# A nanobody against a Halobacillus CobQ/CobB/MinD/ParA domain protein

The starting design is a 122-residue nanobody (VHH) that sits mainly on loops of a CobQ/CobB/MinD/ParA nucleotide binding domain-containing protein from Halobacillus. Every structure and binding outcome here comes from computation, not experiment.

Target sequence: MFKAGDKNAKNLSKAVLDERYVSTEQIRMIQLRVQHFMGKDTVNIMVTSADDKVKKSLLAVKLSMAMAEQGKKVLLVDMDTGKPSIHRWFGESNRSGWAEAVYGGKKAGGLIQDTFQPGLYTLMAGNGRYGLQDVLLLEEVKRTAAECRKNFDLVIYHAPSYRSSADAQLVVHECDGVIITAKTGKTKTADLLLTRKEIEKAGNQVFGVILQTGG

Starting binder: EVQLVESGGGLVQPGGSLRLSCAASGFDFENFLMSWVRQAPGKGLEWVADISRYKSKKYYVDSVKGRFTISRDNAKKSLYLQMNSLRAEDTAVYYCAREDPEEEDDDEFDHRGQGTLVTVSS

Co-folded model of the target and the binder:
């Protein structure tokens, strides 16, 4: 029996073990699908959403932690430079990351950080201000993705909502599968179906849709 | 309740040194990235340094690299800033800060103390 009101029993690093937003069973179902797809080459997975209101960072963190606990070498990449979040779960700096690699021309390998979880590494979102997207960004995304694949069994991209993010739509071409997050009672069915259709039209497959109940 | 209490500020001549301290309570200090930020007279907040949860990785704004050293003592729930080779432009109120959890807060440096004044003057 748990004590009510014991705030000292909560901390940010232990929230990954909670059932809030994403249950352990949902994570296990995703793990099975990812493992079925895994072979000798690095697997690249995007976690995205059908709309901007759905929080997906906890799913990305829980999946990456679970895979690392199974002995996989995992890179978790935060692509959401507009609303950076992964660094807060780990208590790590967001001074450099995806933004610096893609928009700033830095090598991703030098920006990757280890974490307290053996086998789990991160490329945070970064915090540089880069105002313009141009044609050369496809080449920078491809180069950064190639760097991220090196020396990892699994790369998980935490991406902004798919239909509102050019970066997500560019990175999807570097991925083997996509997980779409949605929130019961909030995500319109039409938006979810359109997001799935657009991902499939881009030549990728949807490994699953994860329905969150809001915690 | 989260509390951050800064100390160690004062008046110092250019080229001098000060060591700032921050006593933290009300949260699991060891699980958070901690920051020093400063506010010069008439200016906005400026990030100065971070120290991460894991392996205490240290990051600095360019203007203080080589002169300032951030450190932490998780057992004492304390954050420190050693400031050497102080310059007039380092004059500011210095705050110890924690970033809020992702879930509900969008505000940068939402939890900070009352600050400690550092004046670098002849």
């Amino acid at each position: 029996m748990f004590k009510a009101g014991d705030k000292n029993a909560k901390n940010l690093s232990k929230a990954v073990l909670d059932e809030r937003y994403v249950s352990t069973e949902q994570i296990r179902m995703i793990q099975l699908r990812v493992q079925h797809f895994m072979g000798k080459d690095t697997v690249n997975i995007m976690v995205t959403s059908a709309d901007d209101k759905v929080k997906k960072s906890l799913l990305a963190v829980k999946l990456s932690m679970a895979m690392a606990e199974q002995g996989k070498k995992v890179l978790l990449v935060d692509m959401d430079t507009g609303k950076p979040s992964i660094h807060r779960w780990f208590g790590e700096s967001n001074r450099s990351g995806w933004a610096e690699a893609v928009y700033g021309g830095k090598k991703a390998g030098g920006l990757i950080q280890d974490t307290f979880q053996p086998g789990l590494y991160t490329l945070m979102a970064g915090n540089g201000r880069y105002g313009l997207q141009d044609v050369l960004l496809l080449e920078e995304v491809k180069r950064t993705a190639a760097e991220c694949r090196k020396n990892f069994d699994l790369v998980i991209y935490h991406a902004p909502s798919y239909r509102s993010s050019a970066d997500a739509q560019l990175v999807v071409h570097e991925c083997d599968g996509v997980i779409i997050t949605a929130k019961t009672g909030k995500t319109k069915t039409a938006d979810l179906l359109l997001t799935r259709k657009e991902i499939e039209k881009a030549g990728n497959q949807v490994f699953g849709v994860i329905l969150q109940t809001g915690g | 309740e989260v509390q951050l209490v800064e100390s160690g500020g004062g008046l110092v001549q250019p080229g001098g040194s000060l060591r700032l301290s921050c006593a933290a309570s009300g949260f699991d200090f060891e699980n958070f990235l901690m920051s020093w930020v400063r506010q010069a007279p008439g200016k906005g907040l400026e990030w100065v340094a971070d120290i991460s949860r894991y392996k205490s990785k240290k990051y600095y704004v360019d203007s203080v690299k080589g002169r300032f050293t951030i450190s932490r003592d998780n057992a004492k729930k304390s954050l420190y800033l050693q400031m050497n080779s102080l310059r007039a432009e380092d004059t500011a109120v210095y705050y110890c800060a924690r970033e809020d959890p992702e879930e509900e807060d969008d505000d940068e440096f939402d939890h900070r103390g009352q600050g400690t004044l550092v004046t670098v003057s002849s």

Numbering is sequential along each chain and follows no antibody scheme. In the binder's CDR2, Asp50 forms a salt bridge with target Arg95, Lys55 with target Asp114, and Lys57 with target Glu92 and Asp114. CDR1 Leu33 lies across target Gly91 to Ser93, while CDR3 glutamates reach target Lys55, Ser57 and the helix around Arg88.

Each mutant is built on the baseline, the best design so far, and compared with it.

## CDR2 and the target loops around Glu92 and Asp114

D28T+Y54H+K57R+E103G: predicted binding holds steady, so the starting design remains the baseline. His54 packs where tyrosine did and adds hydrogen bonds to target Asp114 and Thr115, while Arg57 preserves lysine's salt bridges. Gly103 loses a backbone hydrogen bond to target Lys55, and Thr28 makes no lasting contact. Gains and losses may cancel.

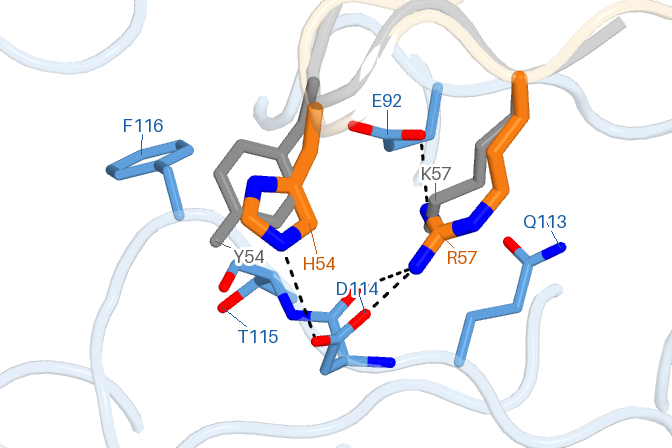
Y54H+K57R beside target Glu92 and Gln113 to Phe116, with old side chains gray, new ones orange and target residues blue. Each close-up shows one of several predicted models, with close polar atoms joined by dashes; only those that persist from model to model count as bonds in the text.

The Y54I+Y59F+D100Y+P101S mutant is predicted to engage the target far less strongly than the baseline. It cannot be placed reliably, so its contacts are unknown. Tyr54 had packed against target Asp114 to Phe116 and Tyr59 against target Ser93, but the CDR3 mutations near target Arg88 could equally be responsible.

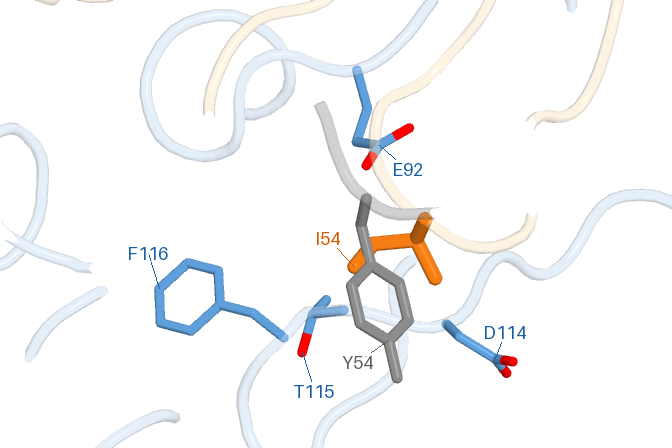
Y54I with target Glu92, Asp114, Thr115 and Phe116.

It would seem that D50T alone leaves predicted affinity far lower. Neutral threonine cannot replace aspartate's salt bridge to target Arg95, and no dependable binding mode emerges. That charge pair is probably an anchor.

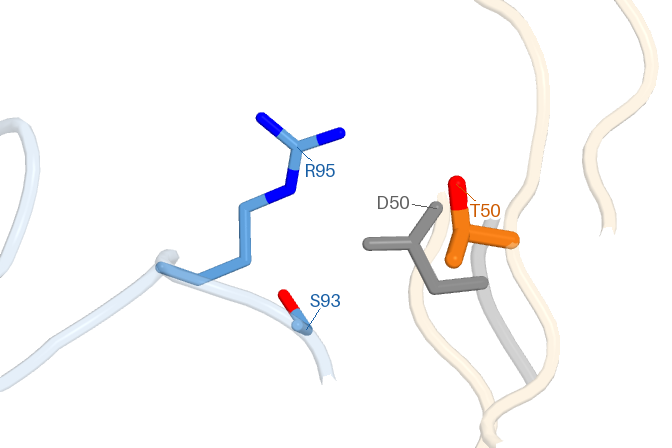
D50T with target Ser93 and Arg95.

With R53S+K57R, the modelled association improves, and this mutant becomes the baseline. Ser53 keeps the backbone hydrogen bond to target Gly91 but gives up packing against target Phe116. Arg57 retains the salt bridges and also hydrogen-bonds to the backbone of target Asp114, as suits its broad guanidinium group. The binder shifts: Asp50 and Tyr59 gain hydrogen bonds to target Ser93 and Glu92 respectively, while Tyr54 loses its bond to that glutamate. Neither mutation can be credited alone.

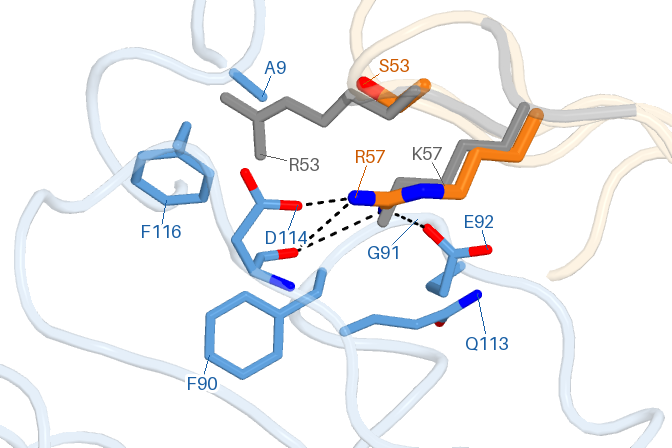
R53S+K57R with target Gly91, Glu92, Gln113, Asp114 and Phe116.

## CDR1, CDR3 and the target's N-terminal stretch

N31Y: computed binding stays level, and the baseline is unchanged. Asn31 only grazes the target's N-terminal stretch. The larger tyrosine rests against target Asn11, but binder Glu104 leaves target Lys55, possibly offsetting the gain.

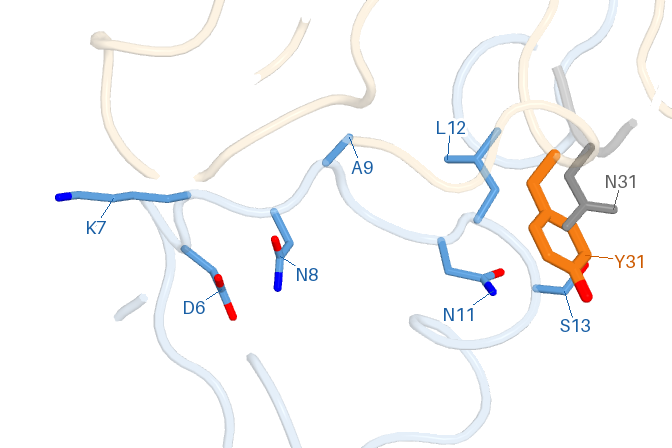
N31Y beside target Asp6 to Ala9 and Asn11 to Ser13.

The D28T+N31Y+E99Q+P101L mutant is predicted to engage the target more strongly, and all four mutations carry forward. Tyr31 now lies along target Asp6 to Lys10. Gln99 gives up glutamate's salt bridge to target Arg88 and hydrogen bond to target His87, but bonds to the backbone of target Glu92; an amide can donate a hydrogen bond where a carboxylate cannot. Thr28 and Leu101 make only glancing contact. The individual contributions are unresolved.

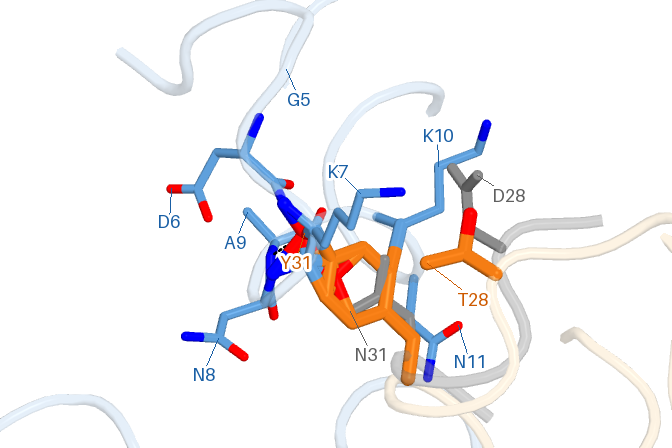
D28T+N31Y beside target Gly5 to Asn11.

## CDR3 and the helix around target Arg88

D100S appears to raise predicted affinity, and it joins the baseline. Asp100 hardly reaches target Arg88, whereas Ser100 hydrogen-bonds to it through the binder backbone. Binder Glu102 now does likewise, and Glu103 gains a hydrogen bond to target Ser57. Removing a charge from this very acidic loop may let it settle around the arginine.

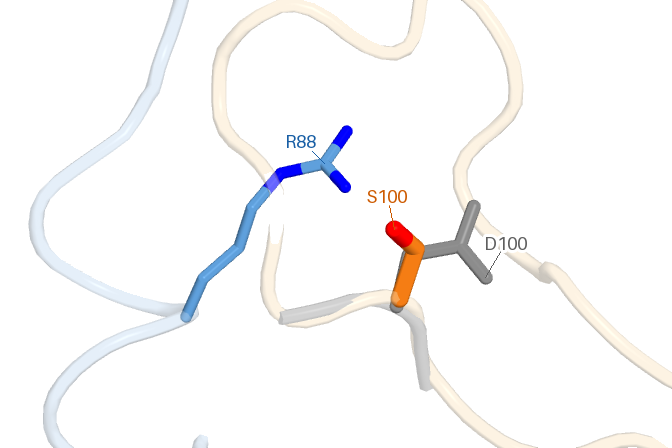
D100S with target Arg88.

With H111L, the modelled association seems to hold, and the mutation is not kept. Neither histidine nor leucine makes lasting contact with the target, consistent with a position outside the interface.

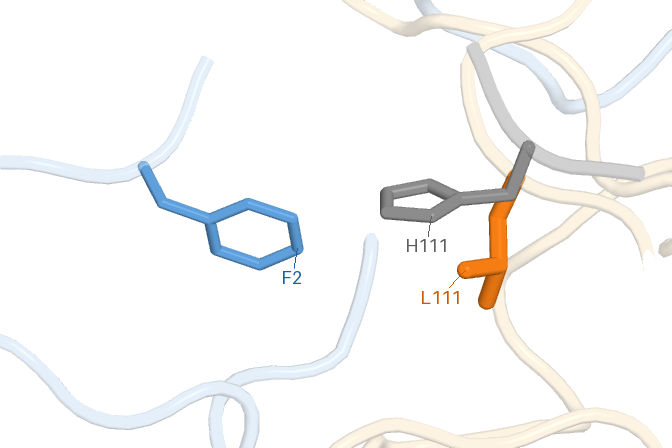
H111L with target Phe2.

R98Q+E108Q: predicted binding deteriorates versus the baseline. Glu108 forms a salt bridge with target Arg88 and a hydrogen bond with target His87, and neutral Gln108 keeps neither. Binder Asp107 also loses its backbone bond to that arginine. The missing acid is a plausible cause, although Arg98, which has no stable target contact, might help shape CDR3.

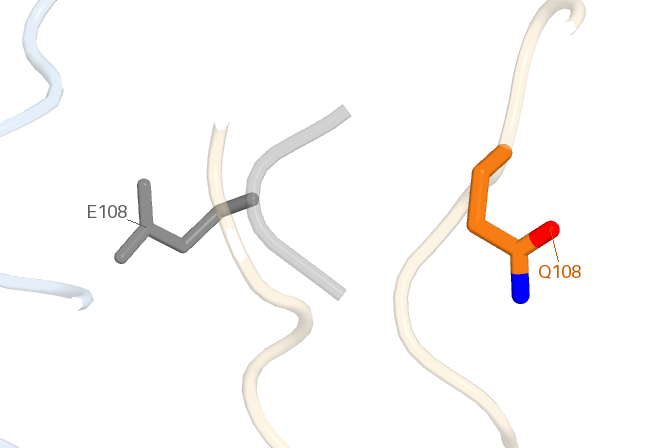
E108Q, with the old binder overlaid on the new pose.

The S52R+K55R+S100T+E108L mutant is expected to engage the target far less strongly. No credible placement is found. Arginine may be too bulky where Ser52 hydrogen-bonds to target Glu92, and Leu108 cannot form a salt bridge with target Arg88. The milder mutations also alter residues that bond to target Asp114 and Arg88, so the cause stays open.

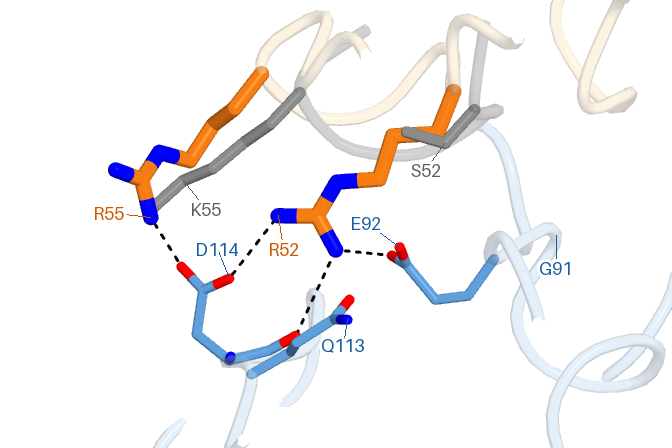
S52R+K55R with target Gly91, Glu92, Gln113 and Asp114.

It would seem that L101D+D110I leaves predicted affinity where it was, so the baseline stands. Leu101 merely brushes target Arg88, whereas Asp101 forms a salt bridge with target Lys14, and binder Glu108 gains one with target Arg95. Ile110 makes no stable contact. Meanwhile, binder Tyr59, Glu102 and Glu104 lose contacts, which may cancel the new charge pairs.

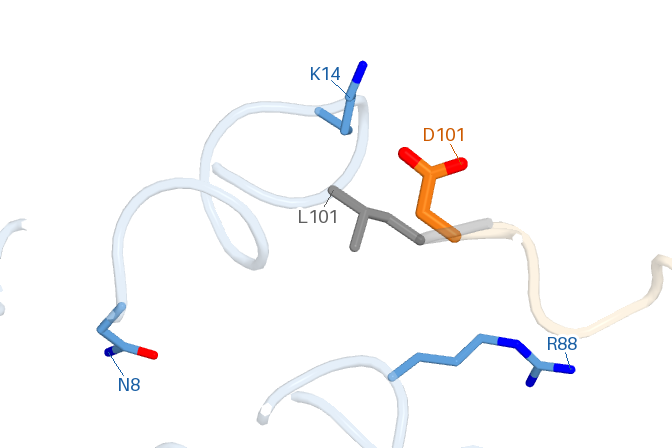
L101D with target Asn8, Lys14 and Arg88.

## The surface over target Gly91 to Arg95

With F32N+L33Q+Q99R+E103S, the modelled association deteriorates sharply. Arg99 brings a positive charge close to target Arg95, where repulsion is likely. Gln33 loses leucine's packing against target Ser93, Ser103 loses glutamate's contacts with target Lys55, Ser57 and Ser85, and Asn32 has no lasting contact. Any of these may contribute.

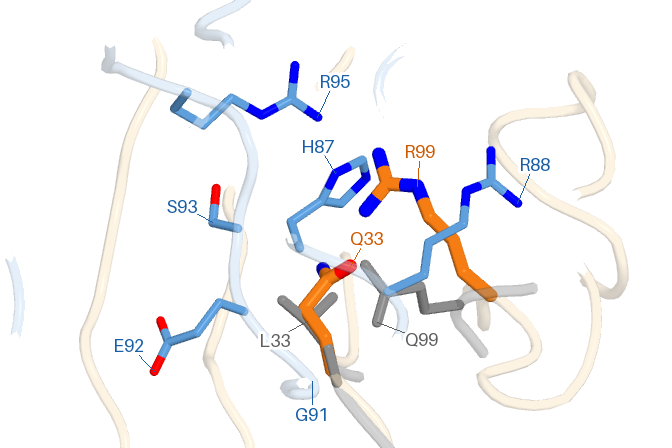
L33Q+Q99R with target His87, Arg88, Gly91 to Ser93 and Arg95.

L33N: predicted binding weakens versus the baseline. Leucine covers target Gly91 to Ser93, while asparagine contacts only target Glu92, hydrogen-bonding to its backbone. Binder Ser53 and Tyr54 gain hydrogen bonds as the pose shifts, but Tyr31 and Ser53 lose packing. Nonpolar coverage here seems worth more than the added polar bonds.

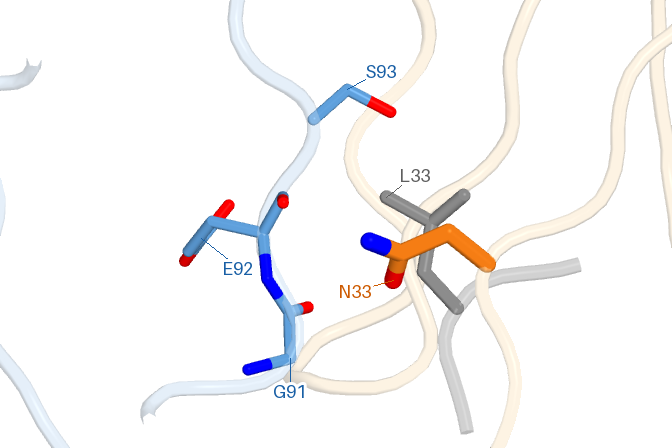
L33N with target Gly91, Glu92 and Ser93.

The L33V+D50T+Y54R+R57Y mutant is predicted to engage the target far more weakly. Its position on the target is uncertain. It removes the side chains that pair with target Arg95, Glu92 and Asp114 from binder positions 50 and 57, shortens Leu33 and replaces the Tyr54 ring. D50T was very costly alone, so little can be inferred about the others.

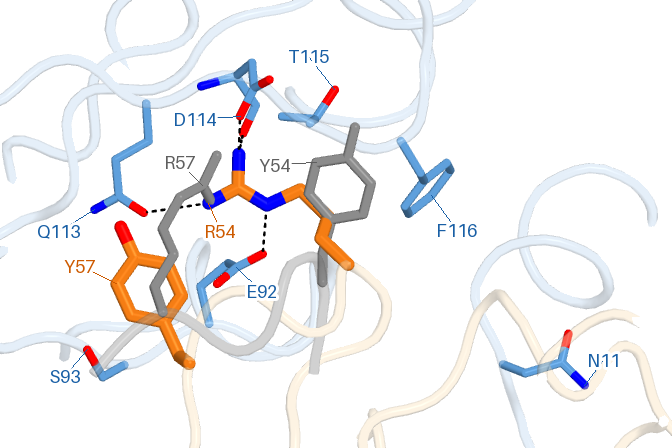
Y54R+R57Y with target Glu92, Ser93 and Gln113 to Phe116.

## Contacts near target Lys55 and the N-terminus

E103G appears to leave computed affinity unchanged and is not adopted. Glutamate's packing and its hydrogen bond to target Ser57 give way to a glycine backbone bond to target Lys55. Binder Glu102 picks up packing against target Trp89, while it and Ser100 lose their backbone bonds to target Arg88. CDR3 may have alternative arrangements of similar value.

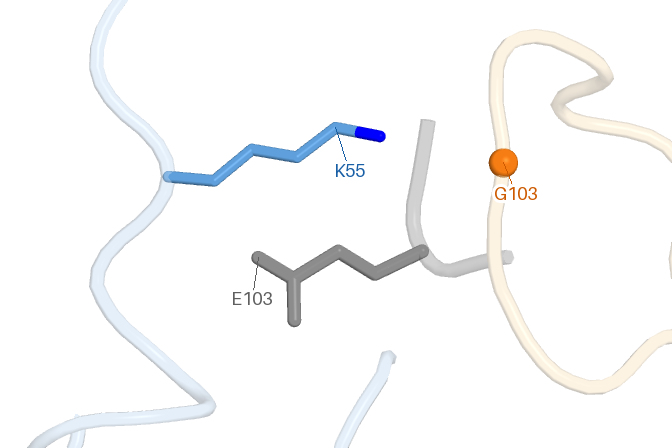
E103G with target Lys55, the old binder overlaid on the new pose.

With F32Y, the modelled association holds, and the baseline keeps Phe32. Phenylalanine only skims target Asp6, and tyrosine's added hydroxyl finds no stable partner on the target.

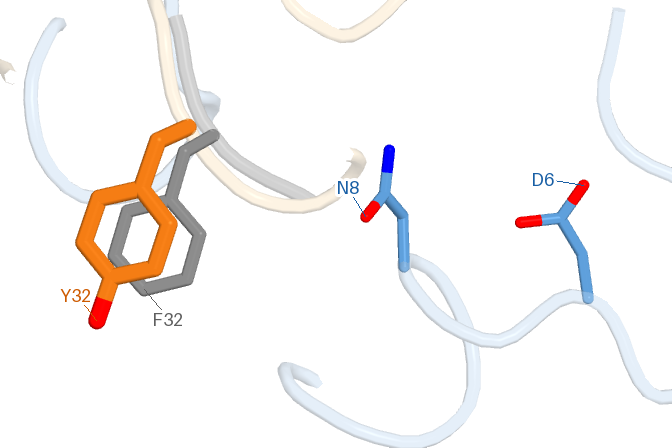
F32Y with target Asp6 and Asn8.

Y31N: predicted binding holds steady, so Tyr31 stays. Restoring asparagine removes packing against target Ala9 and Lys10 and a hydrogen bond to the latter's backbone. Together with the neutral N31Y result, this suggests those contacts contribute little.

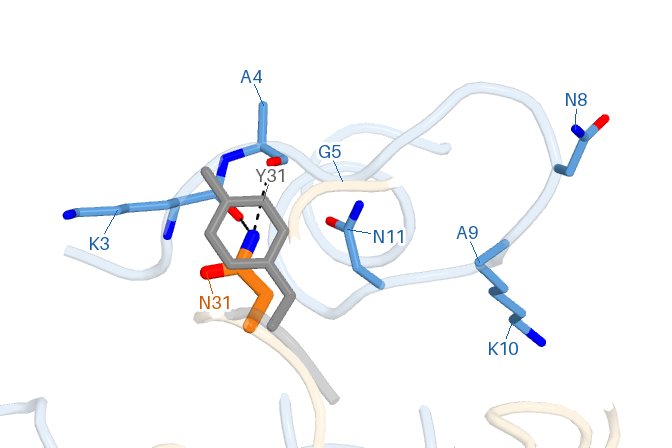
Y31N beside target Lys3 to Gly5 and Asn8 to Asn11.

## The whole interface

The best design carries D28T+N31Y+R53S+K57R+E99Q+D100S+P101L. It is predicted to bind far better than the start, with a confidently modelled interface.

Final binder: EVQLVESGGGLVQPGGSLRLSCAASGFTFEYFLMSWVRQAPGKGLEWVADISSYKSRKYYVDSVKGRFTISRDNAKKSLYLQMNSLRAEDTAVYYCARQSLEEEDDDEFDHRGQGTLVTVSS

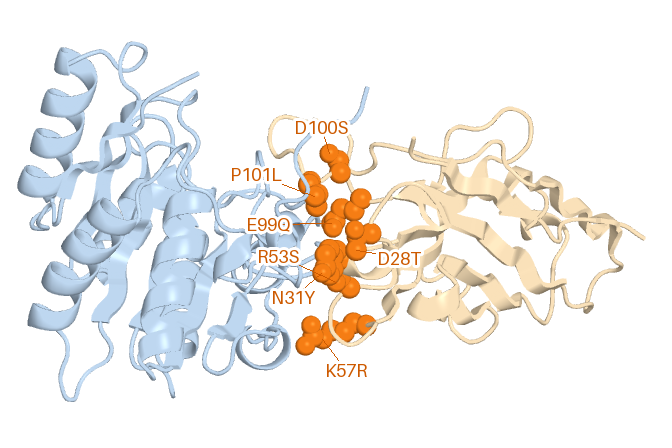
The final complex, with the target pale blue, the binder pale orange and side chains that differ from the start as orange spheres.

The predictions favor a CDR2 that complements the target's charges. The clearest case is an acid at binder position 50 facing target Arg95. Basic residues at 55 and 57 meet the target's Glu92 and Asp114 patch. Small polar residues at 52 and 53 and an aromatic ring at 54 also fit, though that evidence comes from combined mutations. In CDR1, nonpolar Leu33 is favored over target Gly91 to Ser93.

Around target Arg88, the predictions favor serine at binder position 100 and, less certainly, a neutral amide at 99 and an acid at 108. Binder positions 31, 32, 103 and 111 tolerate the single mutations tried. The changes to avoid are neutralizing Asp50 and making Leu33 polar, and probably also removing the charge of Glu108, adding bulk at 52 or placing a positive charge at 99 beside target Arg95.